Student: The target is an arylamine N-acetyltransferase from Pseudonocardiaceae, possibly just one domain of it, and the design is a 63-residue minibinder.

Target: MSADSEPADEWNIRAVDVGEYLDRVELARPEPTADALWSLHEAHVETFPFENVDVVLGGHRGLALDVLAEKFLRRRRGGYCYEHALLFAAVLEQLGYRVQRRIARVKPHQPGASTHMVLAVEAEGAEYFVDIAFGAGMLHPMPMRDGAHADQAGWRHRLTWDGVAWTLEKRTRQGWEPQHASTELPQHRSESV

Starting binder: MKEDDREELLKGILEAIKEKGKDKLTEEELKDVDLLIKYMKEGNDEAISKLSFKIQERIEAKQ

Predicted structure:
Amino acid sequence: MSADSEPADEWNIRAVDVGEYLDRVELARPEPTADALWSLHEAHVETFPFENVDVVLGGHRGLALDVLAEKFLRRRRGGYCYEHALLFAAVLEQLGYRVQRRIARVKPHQPGASTHMVLAVEAEGAEYFVDIAFGAGMLHPMPMRDGAHADQAGWRHRLTWDGVAWTLEKRTRQGWEPQHASTELPQHRSESV
Amino acid sequence: MKEDDREELLKGILEAIKEKGKDKLTEEELKDVDLLIKYMKEGNDEAISKLSFKIQERIEAKQ
């Protein structure tokens, strides 16, 4: 029996002070709408850098949300993909969004693929694909729909569904390049550590 | 990334290197950090992100 049936306790989302987060990204507290998700996503990406300095220097303190909140909000740092995704998911859930955390395989056609966390976020009866920290990737959420297509800060992105997994693709001079793929299975806290 | 935030990040990196000691980093780790610092000073957020992903992939591949 997974802890997914227990709202928010598995992840300890209340360790993040949403008011402090909103002050940091300079947004008023919104209702949990699709438009607000768009604004929150953009504000997050524009505020917190993607960086893994603590990992490189051997001082990484883990993925507990109180650690992430201190790092991002008080020390004015950023983080790598899991840190961004877990922080953002906690904020979204506290704002009233329904969020599912999912594993993605980076460069899914290559052996030894790294993992990444993406989010499926429900707003106003629709589901959105959220990739909050895949490098210079998505600025805004995308509809969770096969063939969904968006310009993300000058780089065209596309979602495709093959019956098993969602693949995020980026348009380059070489064509559509797969960035990562994720199934619709939820990720549990014990699996993300 | 805002300019003030980039400056705080760079300051934090330099302090972290001082605390750990450069002699405890491998040559590869030193090269990575030097490049990250360079790109941060240049304001090249795309290069920071690409290098950070490359480093993360390398660390995870050693697992």

What is the site like?

Tutor: It is mostly loops and short helical stretches. The binder's first helix faces a charged patch around target Arg24, Glu26 and Arg76. Its first and second helices meet target Val53, Val56 and Leu57, and its third lies against target Phe50, Asn52 and Phe134. All structures and binding effects here are computed, not measured.

Student: Each mutant is built on the best binder so far, the incumbent, and compared with it. Does alanine 16 to isoleucine reduce affinity?

Tutor: Yes, it is predicted to. In helix 1, binder Ala16 rests against target Leu57, but the mutant has no reliable placement. Isoleucine branches right beside the backbone, which may be awkward here.

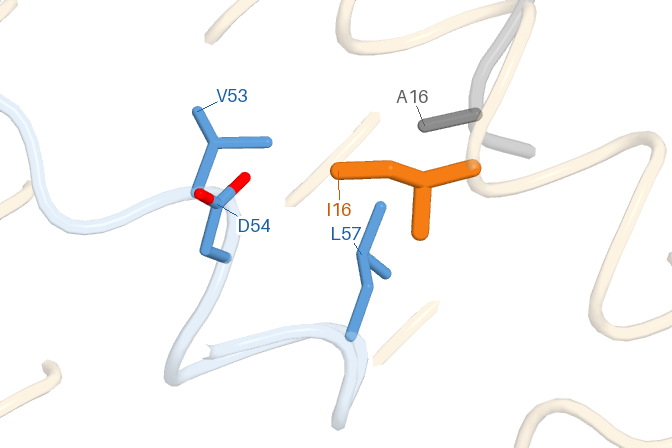
Alanine 16 to isoleucine near target Val53, Asp54 and Leu57, with the old side chain gray, the new orange and the target blue. Each close-up shows one of several predicted models, with close polar atoms joined by dashes; the text follows the consensus of the predictions, so the two can differ.

Student: After glutamate 46 to aspartate and isoleucine 55 to leucine, does the binder attach better?

Tutor: No, it is predicted to attach less well. In helix 3, binder Glu46 has no lasting target contact, while Ile55 leans on target Asn52. The mutant's position is uncertain, and neither replacement can be singled out.

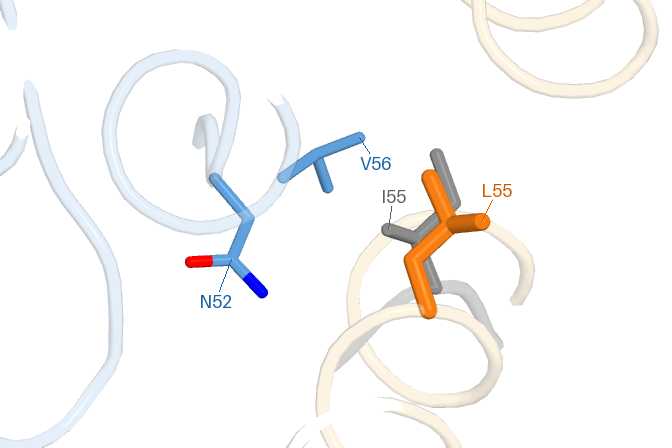
Isoleucine 55 to leucine beside target Asn52 and Val56.

Student: How would you categorise lysine 20 to phenylalanine with isoleucine 48 to leucine?

Tutor: Strongly affinity-enhancing in the prediction, so both enter the incumbent. Binder Lys20 touches target Leu57 and hydrogen-bonds to its backbone; Phe20 instead lies on target Gly59, where the lack of a side chain may suit a flat ring. Binder residue 48, in helix 3, only grazes the target either way. Binder Glu19 also gains a salt bridge to target Arg61, and binder Leu36 meets target Val53. The credit belongs to the pair.

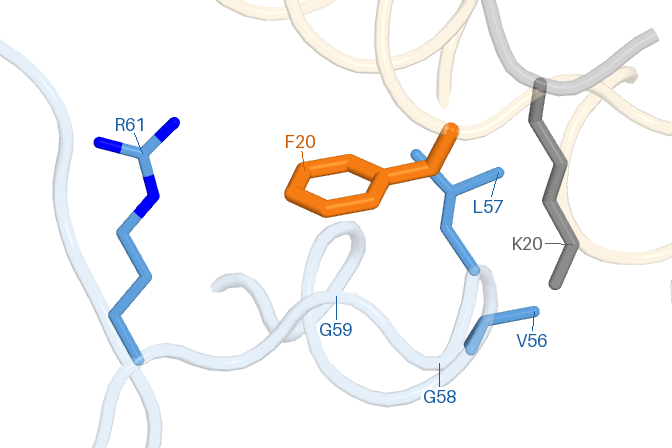
Lysine 20 to phenylalanine near target Leu57, Gly58, Gly59 and Arg61.

Student: Are glutamate 8 to aspartate and leucine 48 to tryptophan likely to hurt the interaction?

Tutor: Yes, they are expected to hurt it badly. Binder Asp8 keeps the glutamate's contact with target Arg76 and adds a salt bridge. Binder Trp48 goes beyond leucine's light touch, pressing on target Glu51 and hydrogen-bonding to the Phe50 backbone. But binder Ile13, Leu36 and Ser52 each lose a contact, so the local gains may cost the wider fit.

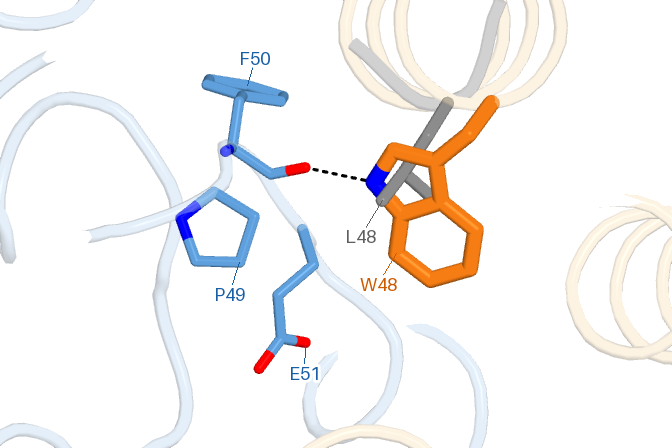
Leucine 48 to tryptophan beside target Pro49, Phe50 and Glu51.

Student: Is alanine 16 to leucine with serine 52 to valine a gain, a loss or neutral?

Tutor: A large predicted loss, with no dependable pose. Binder Ala16 now only brushes the target, whereas Ser52, in helix 3, nestles against target Phe50 and Glu51 and hydrogen-bonds to the Phe50 backbone. Valine has no hydroxyl to offer, though this pair alone cannot assign blame.

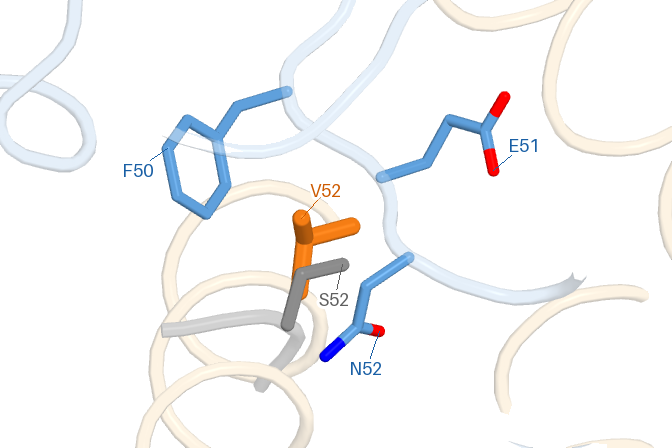
Serine 52 to valine, overlaid on the incumbent's pose, beside target Phe50, Glu51 and Asn52.

Student: Good or bad for binding: phenylalanine 53 to tyrosine?

Tutor: Very bad, by the prediction. Binder Phe53 sits against target Phe50, Phe134 and Gly135, and tyrosine loses Phe134. A hydroxyl may be hard to accommodate in this aromatic cluster.

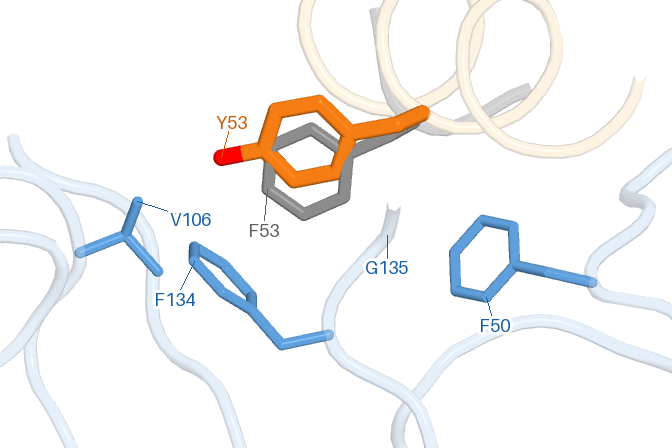
Phenylalanine 53 to tyrosine among target Phe50, Val106, Phe134 and Gly135.

Student: Does serine 49 to glutamine reduce affinity?

Tutor: Yes, the predicted drop is large. Binder Ser49, also in helix 3, skims target Phe50, Gly135 and Ala136. Glutamine presses on the first two and hydrogen-bonds to the target's Phe134 backbone. Those added contacts don't explain a loss; perhaps space is tight.

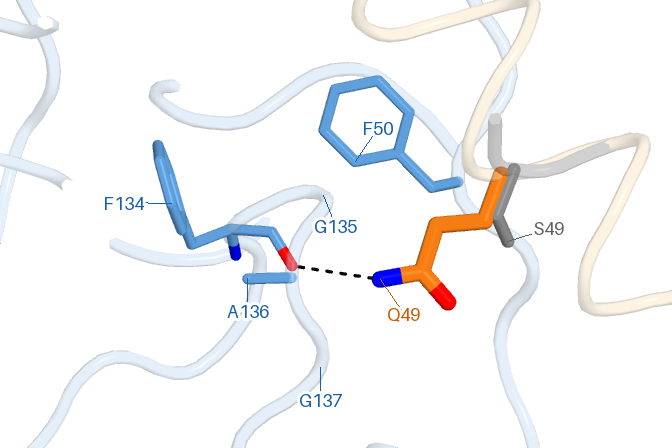
Serine 49 to glutamine near target Phe50, Phe134, Gly135 and Ala136.

Student: Does the binder attach better after lysine 2 to threonine?

Tutor: No, it is predicted to attach much less well. Binder Lys2, in the opening loop, forms a salt bridge with target Glu26, while the short, neutral threonine finds no regular partner. Losing that charge pair may contribute, although distant contacts change too.

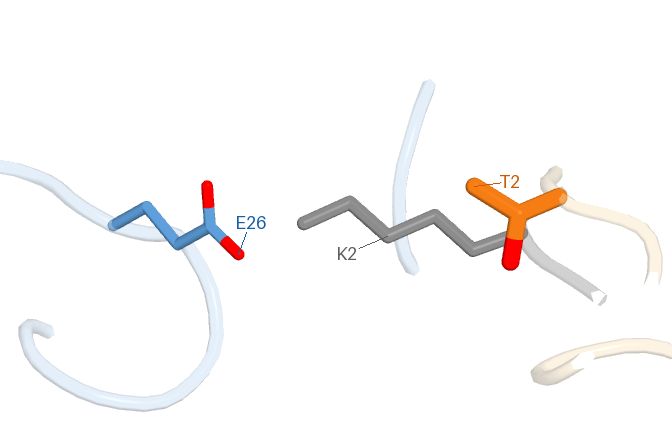
Lysine 2 to threonine near target Glu26.

Student: Which category fits leucine 9 to tyrosine?

Tutor: Roughly affinity-neutral in the prediction, so the incumbent stays. In helix 1, binder Leu9 lies against target Pro49, Glu51 and Arg77. Tyrosine trades Glu51 for Arg76 and hydrogen-bonds to target Arg24 and the Thr47 backbone. Binder Ser52 and Glu60 each lose a hydrogen bond, possibly cancelling the benefit.

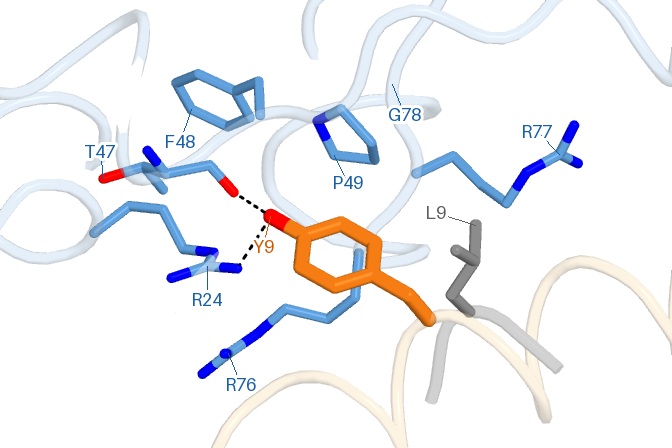
Leucine 9 to tyrosine among target Arg24, Thr47, Pro49, Arg76 and Arg77.

Student: Is glutamate 29 to asparagine likely to hurt?

Tutor: Yes, it is expected to. The replacement shortens a helix 2 side chain and removes its charge, yet both versions touch target Val56. The contacts leave this result unexplained.

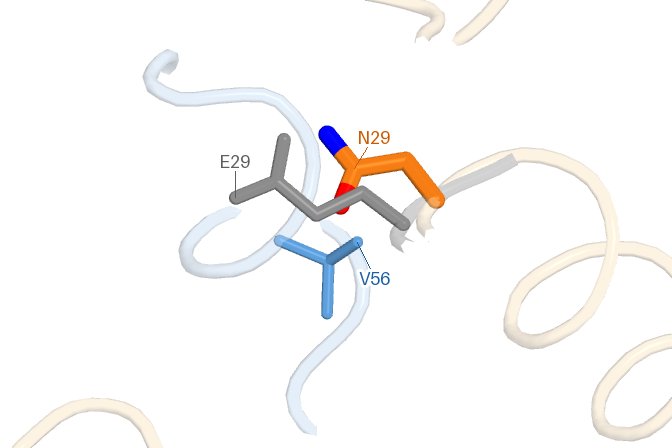
Glutamate 29 to asparagine beside target Val56.

Student: How would you label alanine 16 to leucine on its own?

Tutor: A predicted gain, and it joins the incumbent. Alanine just brushes target Asp54, Leu57 and Arg77; leucine settles against Asp54, though a few contacts elsewhere disappear. Leucine branches farther out than isoleucine and suits helices better, which may explain their different results, although the incumbent has changed between them. This also implicates serine 52 to valine in the earlier pair's loss.

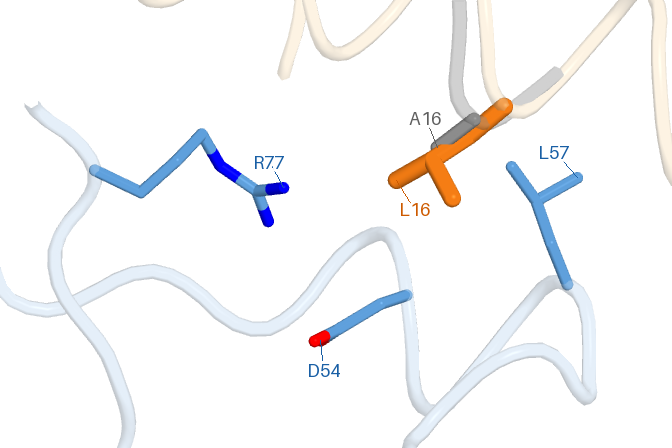
Alanine 16 to leucine near target Asp54, Leu57 and Arg77.

Student: Are phenylalanine 53 to valine and glutamine 56 to glutamate good or bad?

Tutor: Very bad, as modelled, with no trustworthy placement. Binder Phe53 contacts target Phe50 and Phe134, while binder Gln56 hydrogen-bonds to target Asn52 and touches Tyr80. The mutant removes a ring and turns a neutral amide into a charge; either could be responsible.

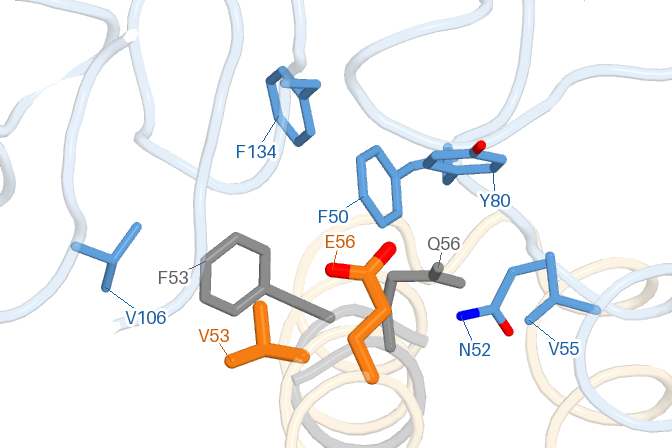
Phenylalanine 53 to valine and glutamine 56 to glutamate near target Phe50, Asn52, Tyr80 and Phe134.

Student: Does serine 49 to valine lower affinity?

Tutor: Yes, sharply in the prediction. Serine sits lightly by target Phe50 and Gly135, and the valine mutant finds no convincing pose. Since both polar glutamine and nonpolar valine lose, size looks like the common problem.

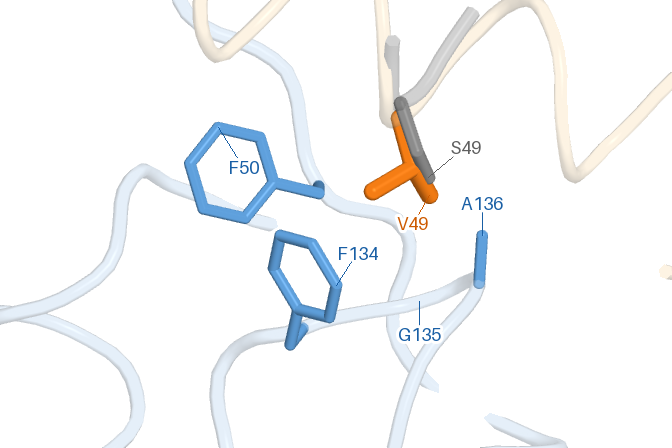
Serine 49 to valine, overlaid on the incumbent's pose, near target Phe50, Phe134 and Gly135.

Student: Is attachment better after aspartate 5 to leucine and isoleucine 55 to valine?

Tutor: No, it is predicted to be far poorer. Binder Asp5 forms salt bridges with target Arg24 and Arg76, while binder Ile55 grazes target Asn52 and Val56. Neither new residue holds a contact, and the binder shifts. The lost charge is the likelier cause, but it is not tested alone.

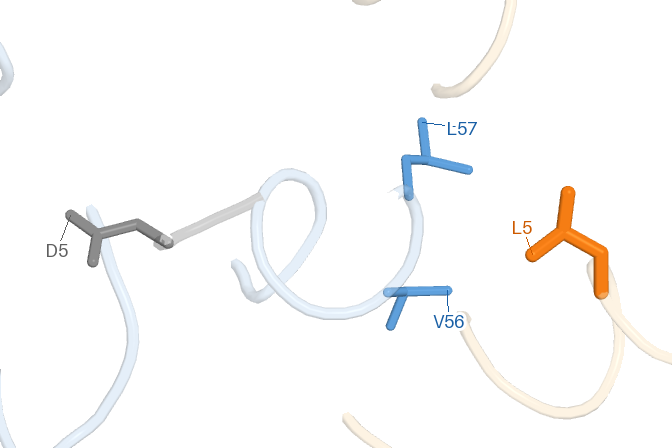
Aspartate 5 to leucine, with the old binder overlaid on the mutant's pose, shown with target Val56 and Leu57.

Student: How would you categorise leucine 9 to tyrosine, now with binder Leu16 present?

Tutor: Affinity-reducing, the prediction says. Tyrosine keeps leucine's contacts with target Glu51 and Arg77, adds Pro49 and hydrogen-bonds to Glu51. The contacts don't account for the drop, but a replacement's effect can evidently depend on the rest of the binder.

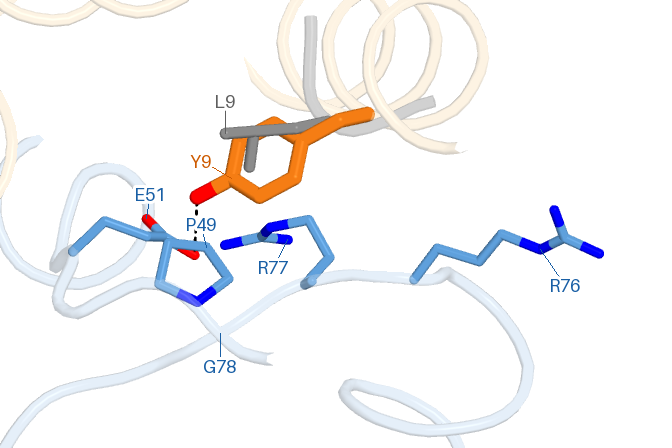
Leucine 9 to tyrosine near target Pro49, Glu51 and Arg77.

Student: Is phenylalanine 20 to tyrosine likely to hurt?

Tutor: No, the predicted interaction stays about the same, and the incumbent keeps Phe20. Both rings cover target Gly58 and Gly59, and the hydroxyl finds no target partner, suggesting the ring is what matters.

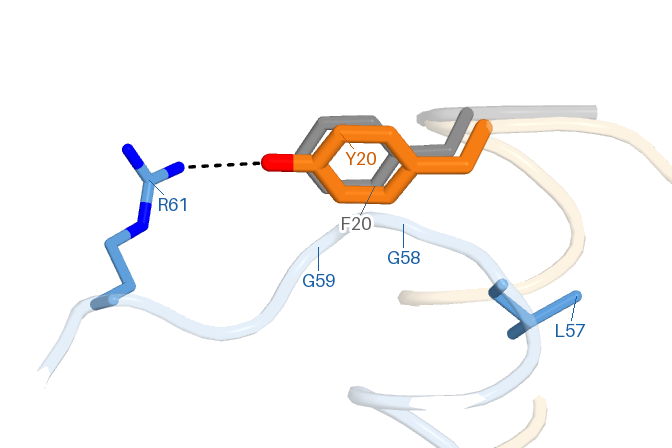
Phenylalanine 20 to tyrosine beside target Gly58 and Gly59.

Student: Gain, loss or neutral: serine 49 to valine with phenylalanine 53 to tyrosine?

Tutor: A large predicted loss. Binder Val49 presses on target Phe50 and Gly135, which serine only skims. Binder Tyr53 keeps target Phe50 and Phe134, adding hydrogen bonds to His116 and the Ala133 backbone. However, binder Ser52 loses its bond to the target's Phe50 backbone. Each replacement also loses alone, and extra bulk may unseat helix 3.

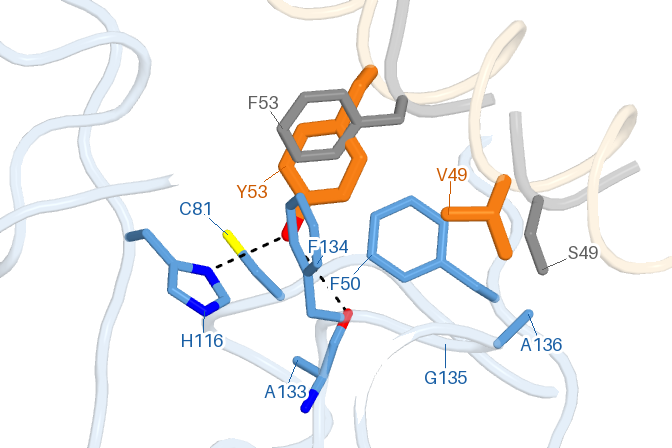
Serine 49 to valine and phenylalanine 53 to tyrosine near target Phe50, His116, Ala133, Phe134 and Gly135.

Student: Is leucine 36 to phenylalanine good or bad?

Tutor: It is predicted to be very bad. In helix 2, binder Leu36 touches target Val53, and the ring adds Asn52 and Val56. Binder Val33 moves from target Val56 to Leu57, and binder Glu57 loses its salt bridge with target Lys107. The larger side chain may disturb how the helices sit.

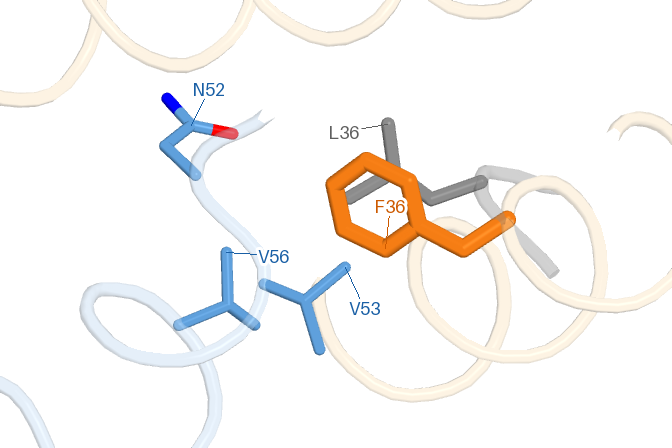
Leucine 36 to phenylalanine beside target Asn52, Val53 and Val56.

Student: Which design is best overall?

Tutor: The incumbent carrying alanine 16 to leucine, lysine 20 to phenylalanine and isoleucine 48 to leucine. It is predicted to bind far better than the start, with a confidently modelled interface.

Final binder: MKEDDREELLKGILELIKEFGKDKLTEEELKDVDLLIKYMKEGNDEALSKLSFKIQERIEAKQ

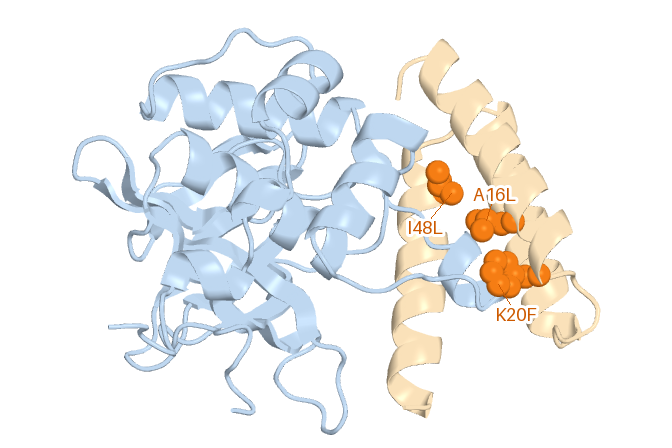
The whole final complex, with the target pale blue, the binder pale orange and side chains that differ from the start as orange spheres.

Student: What does this target want from a binder?

Tutor: In helix 1, the predictions favor leucine at 16 against target Asp54, an aromatic ring at 20 over target Gly58 and Gly59, and leucine at 9. The best design pairs binder Asp5 with target Arg24 and Arg76, Glu19 with target Arg61, and Glu57 with target Lys107. Binder Lys2 and Glu29 seem worth keeping, although Lys2's salt bridge is absent from the final model.

Binder Ile13, Ile17, Leu25, Val33 and Leu36 supply aliphatic cover for target Val53, Val56 and Leu57. In helix 3, the predictions favor small serines at 49 and 52 and phenylalanine at 53 between target Phe50 and Phe134. They also retain binder Leu48 against target Glu51 and Gln56 bonded to target Asn52, though neither is tested alone.

They disfavor isoleucine at 16, a ring at 36, larger side chains at 49 and probably 52, and a hydroxyl on the ring at 53. At this site, extra contacts often accompany poorer predicted binding, so the fit of the whole binder appears to matter more than any one new bond.